# Nanobody substitutions against the mRNA interferase of Curtobacterium sp. Leaf261

Target, mRNA interferase from Curtobacterium sp. Leaf261 (possibly one domain of it): MVIRRGDVHWARLTQTDGLVKRRPVLVVQADRFNRSRIGSVLVVPLTSNTAAGEYPGNVFVPSSVSGLARDSVVTTPEVRSLQRHEVDERIAELPLSLVRDVDRGLRLVLGL

Starting nanobody and first parent, numbered sequentially along the chain: EVQLVESGGGLVQAGGSLRLSCVASGIARLSLVMAWYRQPPGNERDWVATIWREHTFYADSVKGRFTVSRDNAKNTLYLQMNSLEPEDTATYYCWDYKRKIWGQGTLVTVSS

In silico complex, binder last:
């Protein structure tokens, strides 16, 4: 399976209660690392809580763009490191304009 | 009390144009994510267009014909509707994603 920065995938995420849930994530790891032998992938989850689109650095993604059933928000503070085998099928590729907003949001929340 | 009030609906011939307005009162500014929906007679509400910051998104059925925009100084969301078709006949509603409130609606009737 090819993993590229800016693609939305299903992924298996461990929640705070210890349960594993299948959630949509955006790949934010640079493609140089995605093409390497590194076993991990940096991702940001999407939430259907659309009010989160008001938070600085977050990015609203309508269902028509994400291919998900509901509108969602990329929650840039919630960067996660997953194992490659925890990343499942690709759902969609985000438009470059939204990827650029994610880039700005990551710089903001990471203090870069 | 926060209210959304749509206006600009009316009767128009097929191929014509209308501009809808949604004025928000009781708030200092519009939410970053605002949308237009429509409810054809006897049917459920269908998504039409969403605006988040400077990004706009459209249902396939209206893409290229409708334009969503806003004027934050006037707390007003707009929908420019061109090349109207009888299938566009509906009550049009604005939606505030953050506050989860609907406007009262404005009726658009497109005659053949």
């Amino acid at each position: 399976m090819v993993i590229r920065r800016g693609d939305v995938h299903w992924a298996r995420l461990t929640q705070t209660d210890g349960l594993v849930k299948r959630r949509p994530v955006l790949v934010v790891q640079a493609d140089r690392f995605n093409r390497s032998r590194i076993g991990s992938v940096l991702v940001v989850p999407l939430t259907s809580n659309t009010a989160a689109g008001e938070y600085p650095g977050n990015v609203f993604v309508p269902s028509s763009v994400s291919g998900l059933a509901r509108d969602s928000v990329v929650t840039t503070p919630e960067v996660r490191s997953l194992q490659r085998h925890e990343v499942d099928e690709r759902i969609a590729e985000l438009p470059l304009s939204l990827v650029r907003d994610v880039d700005r949001g990551l710089r903001l929340v990471l203090g870069l | 009390e926060v209210q959304l009030v749509e206006s600009g609906g009316g009767l128009v011939q097929a191929g014509g144009s209308l501009r809808l307005s949604c004025v928000a009162s009781g708030i200092a500014r519009l939410s970053l994510v605002m949308a237009w929906y429509r409810q054809p007679p006897g049917n459920e509400r269908d998504w039409v267009a969403t605006i988040w910051r400077e990004h706009t998104f459209y249902a396939d059925s209206v893409k290229g014909r409708f334009t969503v925009s806003r004027d934050n100084a006037k707390n007003t969301l707009y929908l420019q509707m061109n090349s109207l078709e009888p299938e566009d006949t509906a009550t049009y509603y604005c939606w505030d994603y953050k506050r989860k409130i609907w406007g009262q609606g404005t009726l658009v009737t497109v005659s053949s």

The structures are computed models, and every change in binding described here is predicted, not measured.

## Ser31Thr/Leu32Asp/Val33Ile/Phe57Leu

Three of these substitutions fall in CDR1 and one, Phe57Leu, in CDR2. In the parent, Ser31 only grazes the target's Glu54, while Leu32 packs against Glu54 and hydrogen-bonds to it through its own backbone. Val33 rests on the target's Phe60, and Phe57 covers Pro62, Val65 and Leu98.

Applied to the parent, the four together are predicted to disfavor binding, so the starting design remains the parent. The mutant settles in a different placement: Ile33 now meets Ala51, Glu54 and Tyr55, Leu57 meets Tyr55 and Pro56, and Asp32 has only a slight touch on Asn49. A likely factor is the negative charge of Asp32, poorly suited to a site beside the target's Glu54.

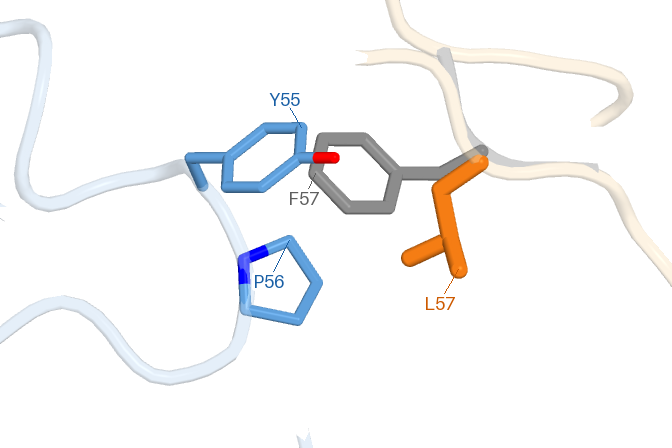
Phe57Leu, with the old binder laid onto the new pose: old side chain gray, new one orange, and the target's Tyr55 and Pro56 blue. These views use one predicted model apiece and draw its polar contacts as dashes; only those that persist from model to model count as bonds in the text.

## Leu32Phe/Arg53Asn

This mutant enlarges Leu32 in CDR1, the residue that packs on the target's Glu54 and bonds to it through its backbone. It also replaces Arg53 in CDR2, which has no lasting contact in the parent.

Relative to the parent, Leu32Phe/Arg53Asn is predicted to make the binder a much poorer binder of the target. The parent is kept. The model finds no reliable placement for the mutant, so no new contacts can be read. The old contacts do not explain so large a loss, and the two changes cannot be separated.

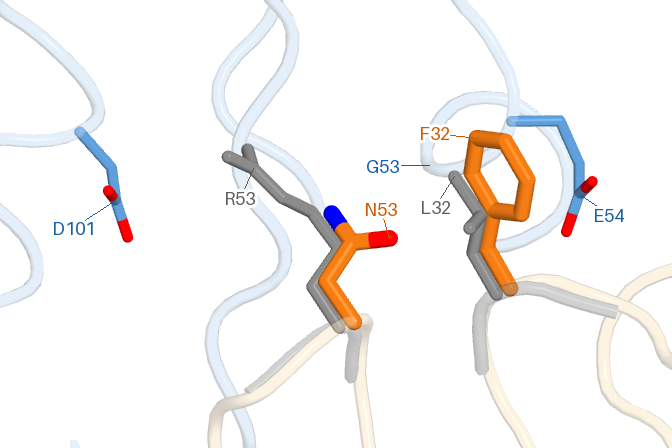
Leu32Phe and Arg53Asn, with the target's Gly53, Glu54 and Asp101.

## Val33Ile/Phe57Leu

Here two substitutions from the first mutant appear without the other two. Val33 in CDR1 lies on the target's Phe60. Phe57 in CDR2 lies across Pro62, Val65 and Leu98.

Regarding the target, the Val33Ile/Phe57Leu mutant is predicted to be a far worse binder than the parent, which stands unchanged. No trustworthy interface emerges from the model. Ile33 is a modest, still nonpolar enlargement, whereas Leu57 gives up an aromatic ring over a greasy patch. That makes Phe57Leu the likelier problem, though this pair does not prove it.

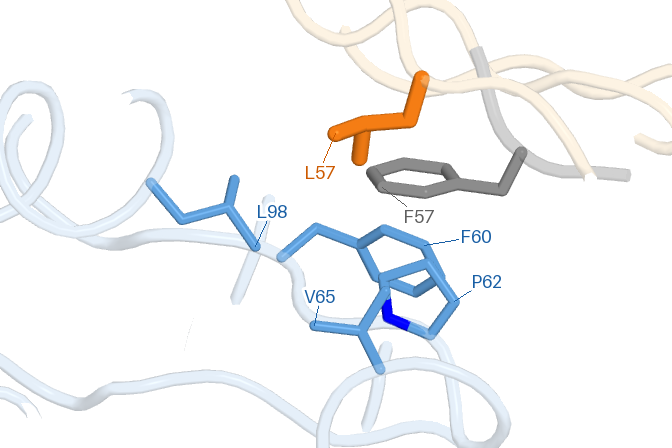
Phe57Leu, with the target's Phe60, Pro62, Val65 and Leu98.

## Leu32Phe/Tyr97Phe

Leu32Phe returns, now beside a change in CDR3. Tyr97 packs on the target's Thr50, Phe60 and Asp71 and also hydrogen-bonds to Asp71. Leu32 has its packing and backbone hydrogen bond at Glu54.

Binder with Leu32Phe/Tyr97Phe: a weaker hit than the parent, by prediction, and it is not carried forward. Phe32 keeps both of Leu32's interactions with Glu54. Phe97 still covers Thr50 and Phe60 but loses Asp71 altogether. Elsewhere, the binder's Trp47 no longer packs on Ser64, and the binder's Glu54 comes near the target's Asp101, a like charge. The missing Tyr97 hydroxyl probably matters, since phenylalanine cannot replace that hydrogen bond.

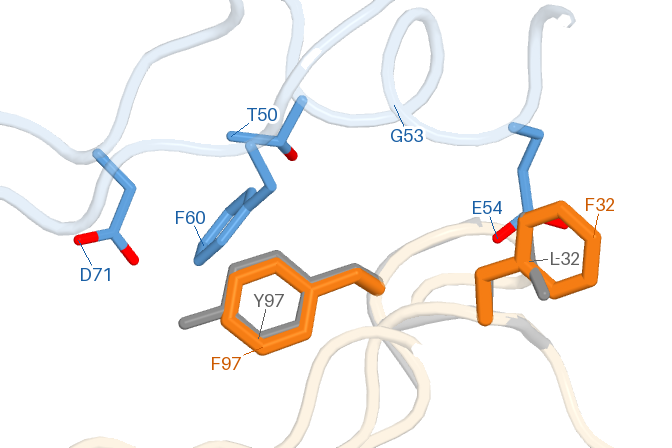
Tyr97Phe and Leu32Phe, with the target's Thr50, Gly53, Glu54, Phe60 and Asp71.

## Thr50Asp/Phe57Tyr

Both positions are in CDR2. Thr50 packs on the target's Phe60, and Phe57 on Pro62, Val65 and Leu98. The mutant puts a negative charge at the first and a hydroxyl on the ring of the second.

Logged Thr50Asp/Phe57Tyr. Predicted affinity for the target: sharply worsened. The parent does not change. The model offers no dependable position for either new side chain. The charge of Asp50 is the more probable cause, because it would have to sit against the aromatic Phe60; Tyr57 at least keeps a ring.

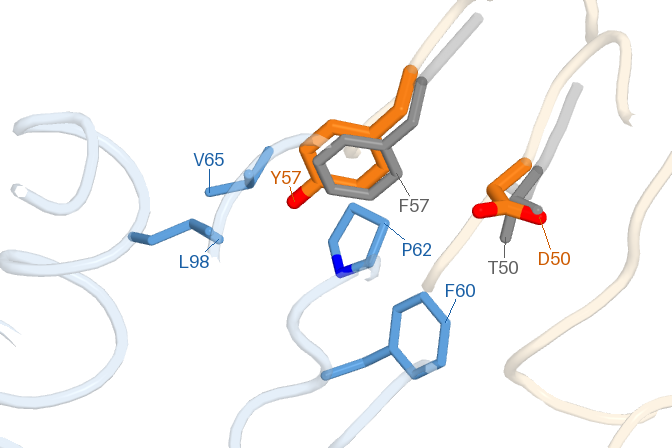
Phe57Tyr and Thr50Asp, with the target's Phe60, Pro62, Val65 and Leu98.

## Ser31His/Phe57Val

Ser31, in CDR1, makes only a slight contact with the target's Glu54. Phe57, in CDR2, packs on Pro62, Val65 and Leu98. The substitutions add a larger ring at the first position and remove one at the second.

Applied to the parent, Ser31His/Phe57Val is predicted to disfavor binding strongly, and the parent is retained. The mutant's binding position is too uncertain to describe. Valine is nonpolar but much smaller than phenylalanine, so lost coverage of the Pro62 patch is a reasonable inference. Any contribution from His31 remains unknown.

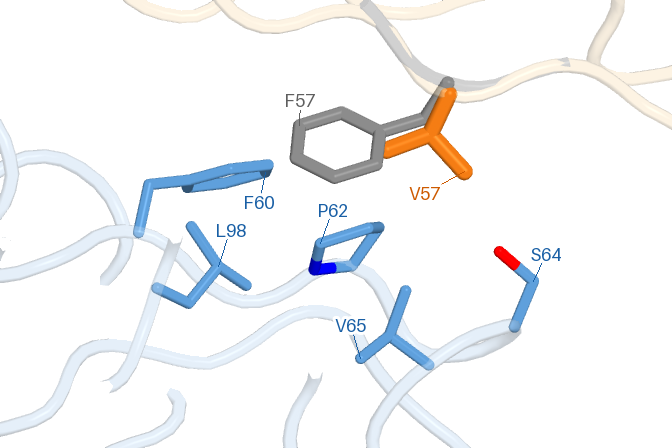
Phe57Val, with the variant laid onto the earlier design's pose, and the target's Phe60, Pro62, Ser64, Val65 and Leu98.

## Val33Asn/His55Thr

Val33 is the CDR1 residue that packs on the target's Phe60. His55, in CDR2, packs on Ser97 and Leu98 and hydrogen-bonds to Asp101. Asparagine brings polarity to the first site, and threonine shortens the side chain at the second.

Relative to the parent, Val33Asn/His55Thr is predicted to make the binder a much poorer binder of the target. The starting design is still the parent. The modelled complex is not reliable enough to show replacement contacts. Polar Asn33 is a poor match for Phe60, and Thr55 is smaller than the histidine it replaces; either could account for the loss.

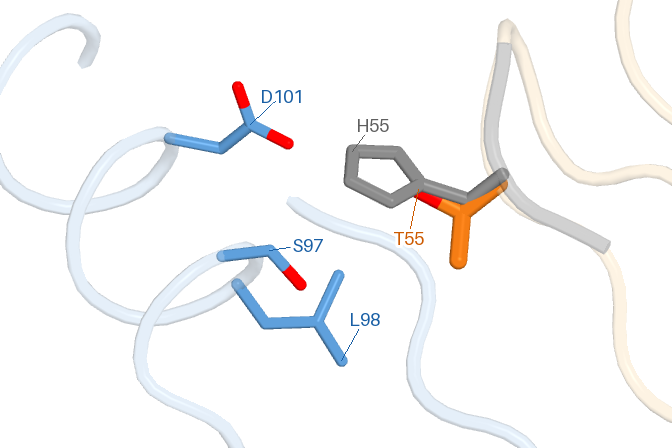
His55Thr, with the variant laid onto the earlier design's pose, and the target's Ser97, Leu98 and Asp101.

## Val33Ile/Thr50Ile

Val33 in CDR1 and Thr50 in CDR2 both pack on the target's Phe60. Isoleucine at each adds nonpolar bulk around the same aromatic side chain.

Regarding the target, the Val33Ile/Thr50Ile mutant is predicted to be a better binder than the parent, and it becomes the new parent. Ile33 and Ile50 both keep their contact with Phe60. The binder's Glu54 now lies near the target's Asp101, a like charge that should not help. More nonpolar surface against Phe60 may explain the gain, but the contacts are of the same kind as before and the credit cannot be divided.

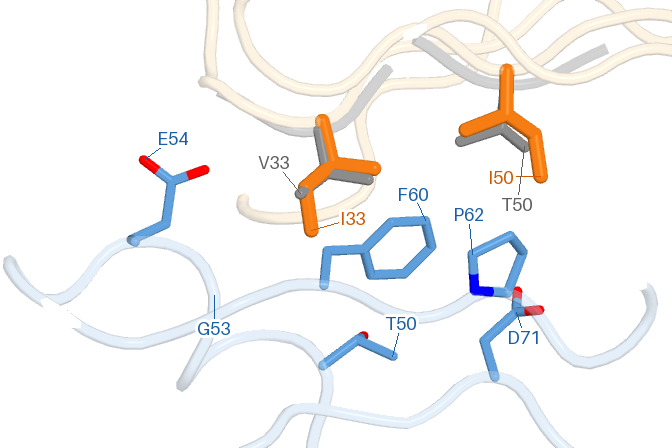
Val33Ile and Thr50Ile, with the target's Thr50, Gly53, Glu54, Phe60, Pro62 and Asp71.

## Leu32Ala/Trp52Phe

Leu32 in CDR1 packs on the target's Glu54 and holds it with a backbone hydrogen bond. Trp52 in CDR2 packs on Val59, Phe60 and Asp101. Both substitutions reduce side-chain size.

Binder with Leu32Ala/Trp52Phe: a comparable hit to the parent, by prediction. It is not adopted. Ala32 keeps the backbone hydrogen bond but not the packing, and Phe52 keeps Val59 and Phe60 but not Asp101. In exchange, the side chain of the binder's Arg53 hydrogen-bonds to the backbone of Asn58, and the binder's Glu54 forms a salt bridge with Arg104. These new polar contacts may offset the lost packing.

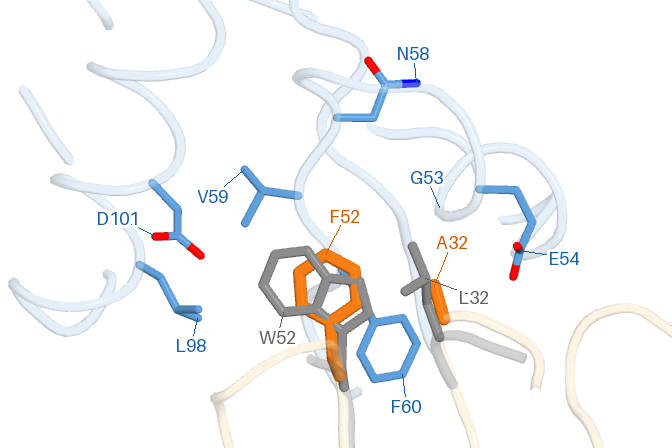
Trp52Phe and Leu32Ala, with the target's Gly53, Glu54, Asn58, Val59, Phe60, Leu98 and Asp101.

## Ile50Phe/Trp52Tyr

Two neighboring CDR2 contacts change here. Ile50 packs on the target's Phe60, and Trp52 reaches Val59, Phe60 and Asp101. The mutant has a bulkier ring at 50 and a smaller one at 52.

Logged Ile50Phe/Trp52Tyr. Predicted affinity for the target: greatly worsened. The Val33Ile/Thr50Ile design continues as the parent. No new interface can be assigned with confidence. Phe50 may be too large for its place against Phe60, but the change at Trp52 could be equally responsible.

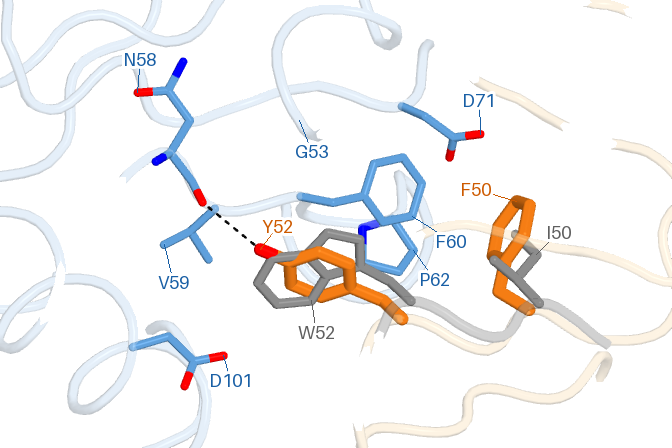
Trp52Tyr and Ile50Phe, with the target's Gly53, Asn58, Val59, Phe60, Pro62, Asp71 and Asp101.

## Leu32Tyr/Ile50Val/Phe57Ala/Tyr97Phe

This mutant touches all three CDRs. Leu32 packs on and hydrogen-bonds to the target's Glu54, the bond coming from its backbone. Ile50 packs on Phe60, and Phe57 covers Phe60, Pro62 and Val65. Tyr97 packs on Thr50 and Phe60 and hydrogen-bonds to Asp71.

Applied to the parent, the combination is predicted to disfavor binding by a wide margin. The parent is unchanged. The model cannot place the mutant securely. Ala57 removes nearly all the side chain over the Pro62 patch, and Phe97 again lacks the hydroxyl; both probably cost binding, but four simultaneous changes hide their shares.

## Arg53Leu/His55Asn

Both residues belong to CDR2. Arg53 lightly touches the target's Asn58. His55 packs on Ser97, Leu98 and Asp101 and hydrogen-bonds to Asp101. The mutant loses a positive charge at 53 and an aromatic ring at 55.

Relative to the parent, Arg53Leu/His55Asn is predicted to make the binder a far poorer binder of the target, so the parent stays. Its interface cannot be read with any assurance. Asparagine is polar like histidine but smaller and not aromatic, so weaker packing around Leu98 is a plausible reason. The effect of Leu53 is not isolated.

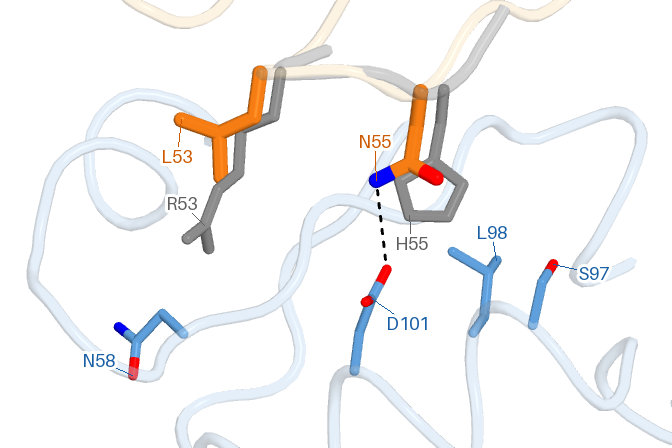
His55Asn and Arg53Leu, with the target's Asn58, Ser97, Leu98 and Asp101.

## Ile50Ala/Arg53Glu

Ile50 in CDR2 packs on the target's Phe60, and nearby Arg53 has a slight contact with Asn58. Alanine trims the first side chain, while glutamate reverses the charge of the second.

Regarding the target, the Ile50Ala/Arg53Glu mutant is predicted to be a far worse binder than the parent, which is kept. No credible arrangement is available for the new side chains. Ala50 offers less nonpolar surface to Phe60, and Glu53 adds negative charge to a loop already close to the target's Asp101. Either is a sensible suspect.

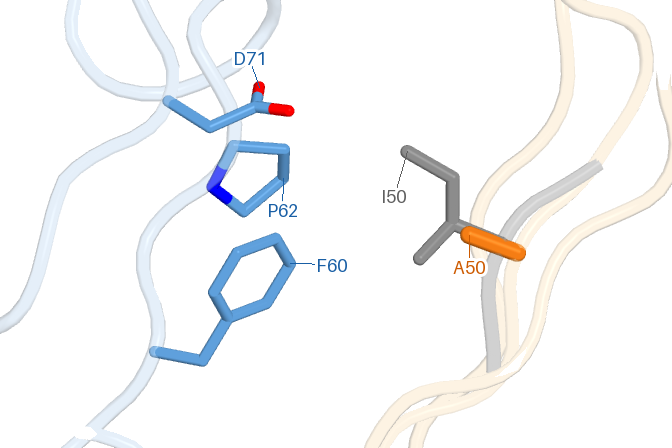
Ile50Ala, with the variant laid onto the earlier design's pose, and the target's Phe60, Pro62 and Asp71.

## Leu32Tyr/Ile33Asp

These are adjacent CDR1 residues. Leu32 packs on the target's Glu54 and bonds to it through the backbone, while Ile33 packs on Phe60.

Binder with Leu32Tyr/Ile33Asp: a much weaker hit than the parent, by prediction. It is set aside. The model does not settle on a convincing complex. Asp33 is the clearer liability, since it swaps a nonpolar side chain for a charged one against Phe60.

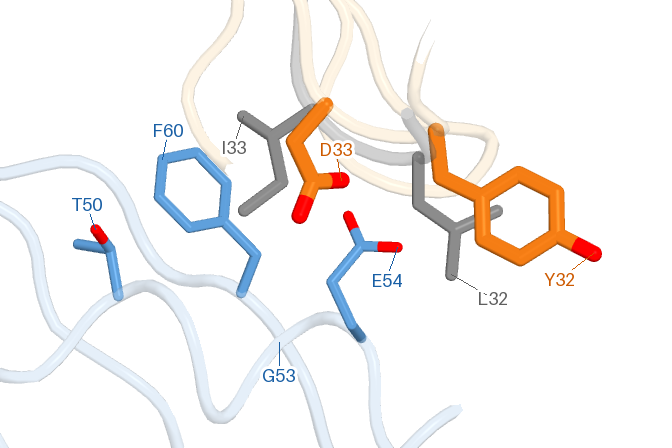
Ile33Asp and Leu32Tyr, with the variant laid onto the earlier design's pose, and the target's Thr50, Gly53, Glu54 and Phe60.

## Ile33Thr/Tyr97Gln

Ile33 in CDR1 packs on the target's Phe60. Tyr97 in CDR3 packs on Thr50 and Phe60 and hydrogen-bonds to Asp71. Both replacements are more polar or less greasy than the originals.

Logged Ile33Thr/Tyr97Gln. Predicted affinity for the target: worsened. The parent holds its place. The mutant binds in a shifted arrangement. Thr33 hydrogen-bonds to Glu54 through its backbone, and to Glu54's backbone through its side chain. The side chain of Gln97 hydrogen-bonds to the backbones of Gly53, Tyr55, Gly57 and Asn58. Both residues also pack on Pro56. These added hydrogen bonds apparently do not repay the lost nonpolar contact with Phe60.

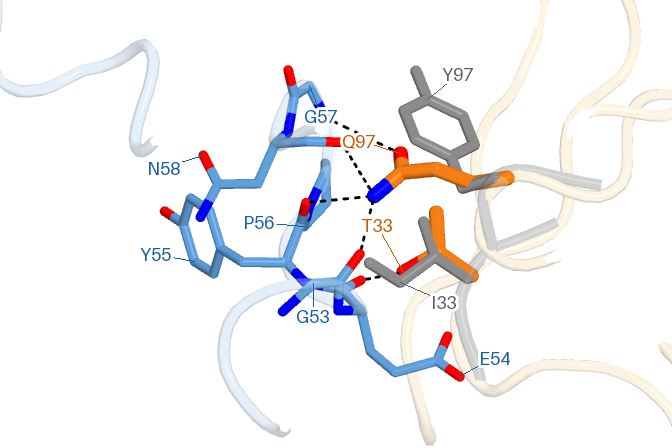
Tyr97Gln and Ile33Thr, with the old binder laid onto the new pose, and the target's Gly53, Glu54, Tyr55, Pro56, Gly57 and Asn58.

## Leu32His/Ile33Trp

The same CDR1 pair changes again. Leu32 has its packing and backbone hydrogen bond at the target's Glu54, and Ile33 its packing on Phe60. Histidine adds polarity at 32, and tryptophan adds considerable bulk at 33.

Applied to the parent, Leu32His/Ile33Trp is predicted to disfavor binding heavily. The parent remains in use. The modelled placement is too doubtful to interpret. Trp33 is nonpolar, as Phe60 would seem to want, so its size is the more likely difficulty, with His32 an unresolved second factor.

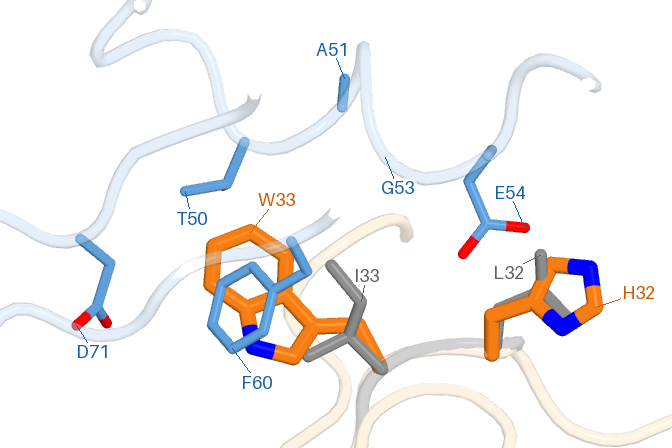
Ile33Trp and Leu32His, with the variant laid onto the earlier design's pose, and the target's Thr50, Ala51, Gly53, Glu54, Phe60 and Asp71.

## Ser31Gly/Leu32Asn/Ile50Thr/Lys100Ser

Ser31 grazes the target's Glu54, and Leu32 packs on it with a backbone hydrogen bond. Ile50 packs on Phe60; this substitution restores the original threonine. Lys100, in CDR3, has no steady contact.

Relative to the parent, this mutant is predicted to be a better binder of the target, and it becomes the new parent. Asn32 keeps Leu32's interactions and adds a side-chain hydrogen bond to the backbone of Gly53. Thr50 still packs on Phe60; Gly31 and Ser100 leave their contacts unchanged. The binder's Arg53 gains a salt bridge with Asp101 but lies near the like-charged Arg104, and Trp47 loses Ser64. Asn32's polar side chain plausibly helps, but the four changes are not separated.

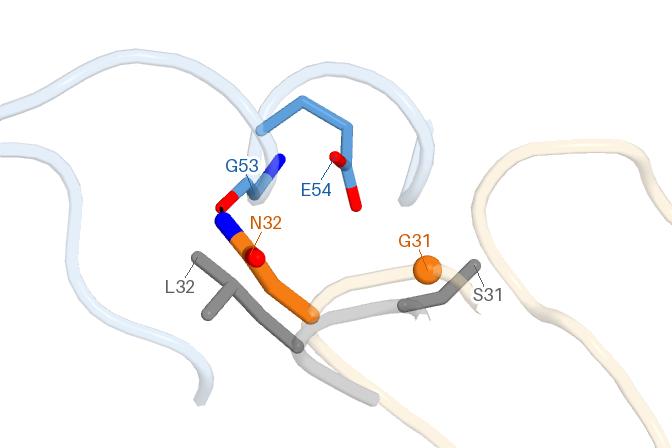
Leu32Asn and Ser31Gly, with the target's Gly53 and Glu54.

## Arg53Lys/Phe57Tyr

In CDR2 of the new parent, Arg53 has a salt bridge with the target's Asp101 and sits near Arg104. Phe57 packs on Phe60, Pro62 and Val65. Both substitutions are conservative: one keeps the positive charge, the other the aromatic ring.

Regarding the target, the Arg53Lys/Phe57Tyr mutant is predicted to be a better binder than the parent, and replaces it. Lys53 keeps the salt bridge with Asp101 and is no longer close to Arg104, which may be the benefit. Tyr57 retains only Pro62, and Trp52 loses a contact with Leu98, so the contacts alone do not fully account for the gain.

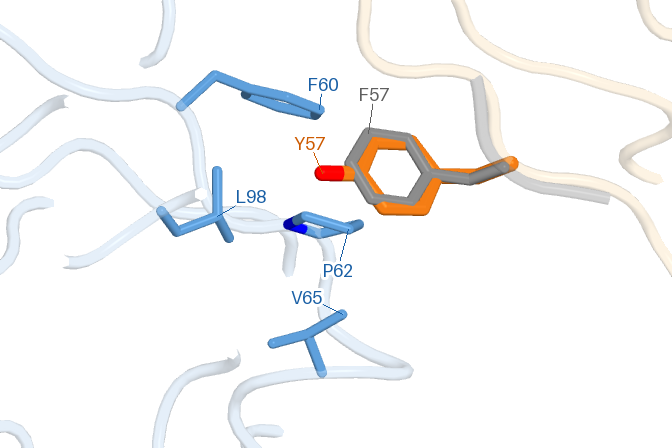
Phe57Tyr, with the target's Phe60, Pro62, Val65 and Leu98.

## Gly31Ser/Glu54Gly

Gly31 in CDR1 lightly touches the target's Glu54. The binder's own Glu54, in CDR2, lies near the target's Asp101, an apparently unfavorable pairing of like charges. The mutant restores serine at 31 and removes the side chain at 54.

Binder with Gly31Ser/Glu54Gly: a far weaker hit than the parent, by prediction, and the parent stands. Ser31 makes the same slight contact as Gly31, and Gly54 has no steady contact. Next to it, Lys53 loses its salt bridge with Asp101. That loss is a likely contributor, although it seems small beside the size of the drop.

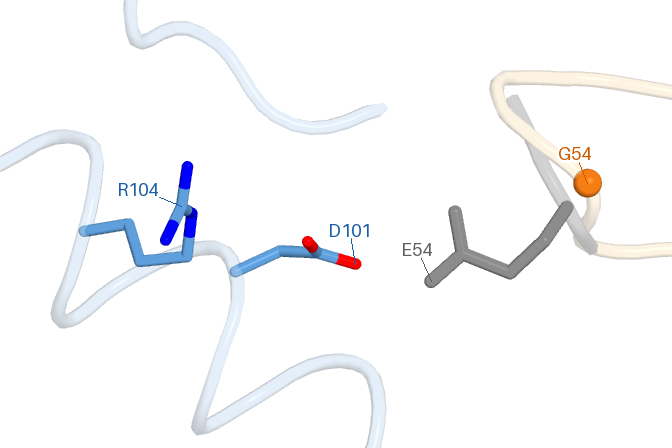
Glu54Gly, with the target's Asp101 and Arg104.

## The resulting design

The overall best is the Arg53Lys/Phe57Tyr mutant. It differs from the starting nanobody by Ser31Gly, Leu32Asn, Val33Ile, Arg53Lys, Phe57Tyr and Lys100Ser. It is predicted to bind far better than the start, with a confidently modelled interface.

Final nanobody: EVQLVESGGGLVQAGGSLRLSCVASGIARLGNIMAWYRQPPGNERDWVATIWKEHTYYADSVKGRFTVSRDNAKNTLYLQMNSLEPEDTATYYCWDYKRSIWGQGTLVTVSS

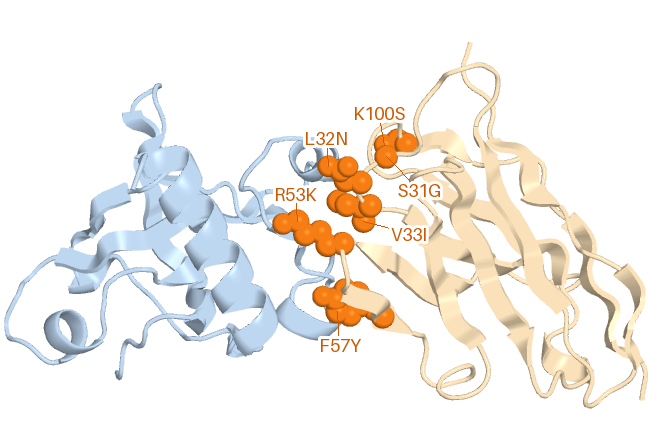
The whole final complex, with the target pale blue, the binder pale orange, and the side chains that differ from the start shown as orange spheres.

## What this target wants from a binder

The predictions favor a nonpolar center on the target's Phe60, ringed by a few specific polar contacts. At position 33, isoleucine suits that center; asparagine, aspartate, threonine and tryptophan all appear in losing mutants. Position 50 accepts threonine or isoleucine in improved designs, while aspartate, alanine, valine and phenylalanine appear only in poorer ones. Trp52 is best kept: phenylalanine is neutral alongside Leu32Ala, and tyrosine falls in a losing pair.

Position 57 favors an aromatic side chain over Pro62. Leucine, valine and alanine all accompany losses, and tyrosine succeeds with Lys53 but not with Asp50. Tyr97 should keep both its ring and its hydroxyl, for Phe60 and Asp71; phenylalanine and glutamine do worse in every combination tried.

Around the target's Asp101, the predictions favor His55 and a positive charge at 53, where asparagine, leucine and glutamate all fall in losing pairs. The binder's Glu54 looks mismatched there, yet its removal coincides with a large loss, so it is safer left alone. At position 32, asparagine is the favored choice near Gly53 and Glu54; alanine is tolerated in one neutral pair, while aspartate, histidine and the larger aromatics occur only in losing mutants. Lys98 packs on Glu54 and is untested.

Most of these substitutions were made in company, so the position-by-position preferences are inferences. The main things to avoid are charge against Phe60, lost aromatic cover over Pro62, and lost positive charge near Asp101.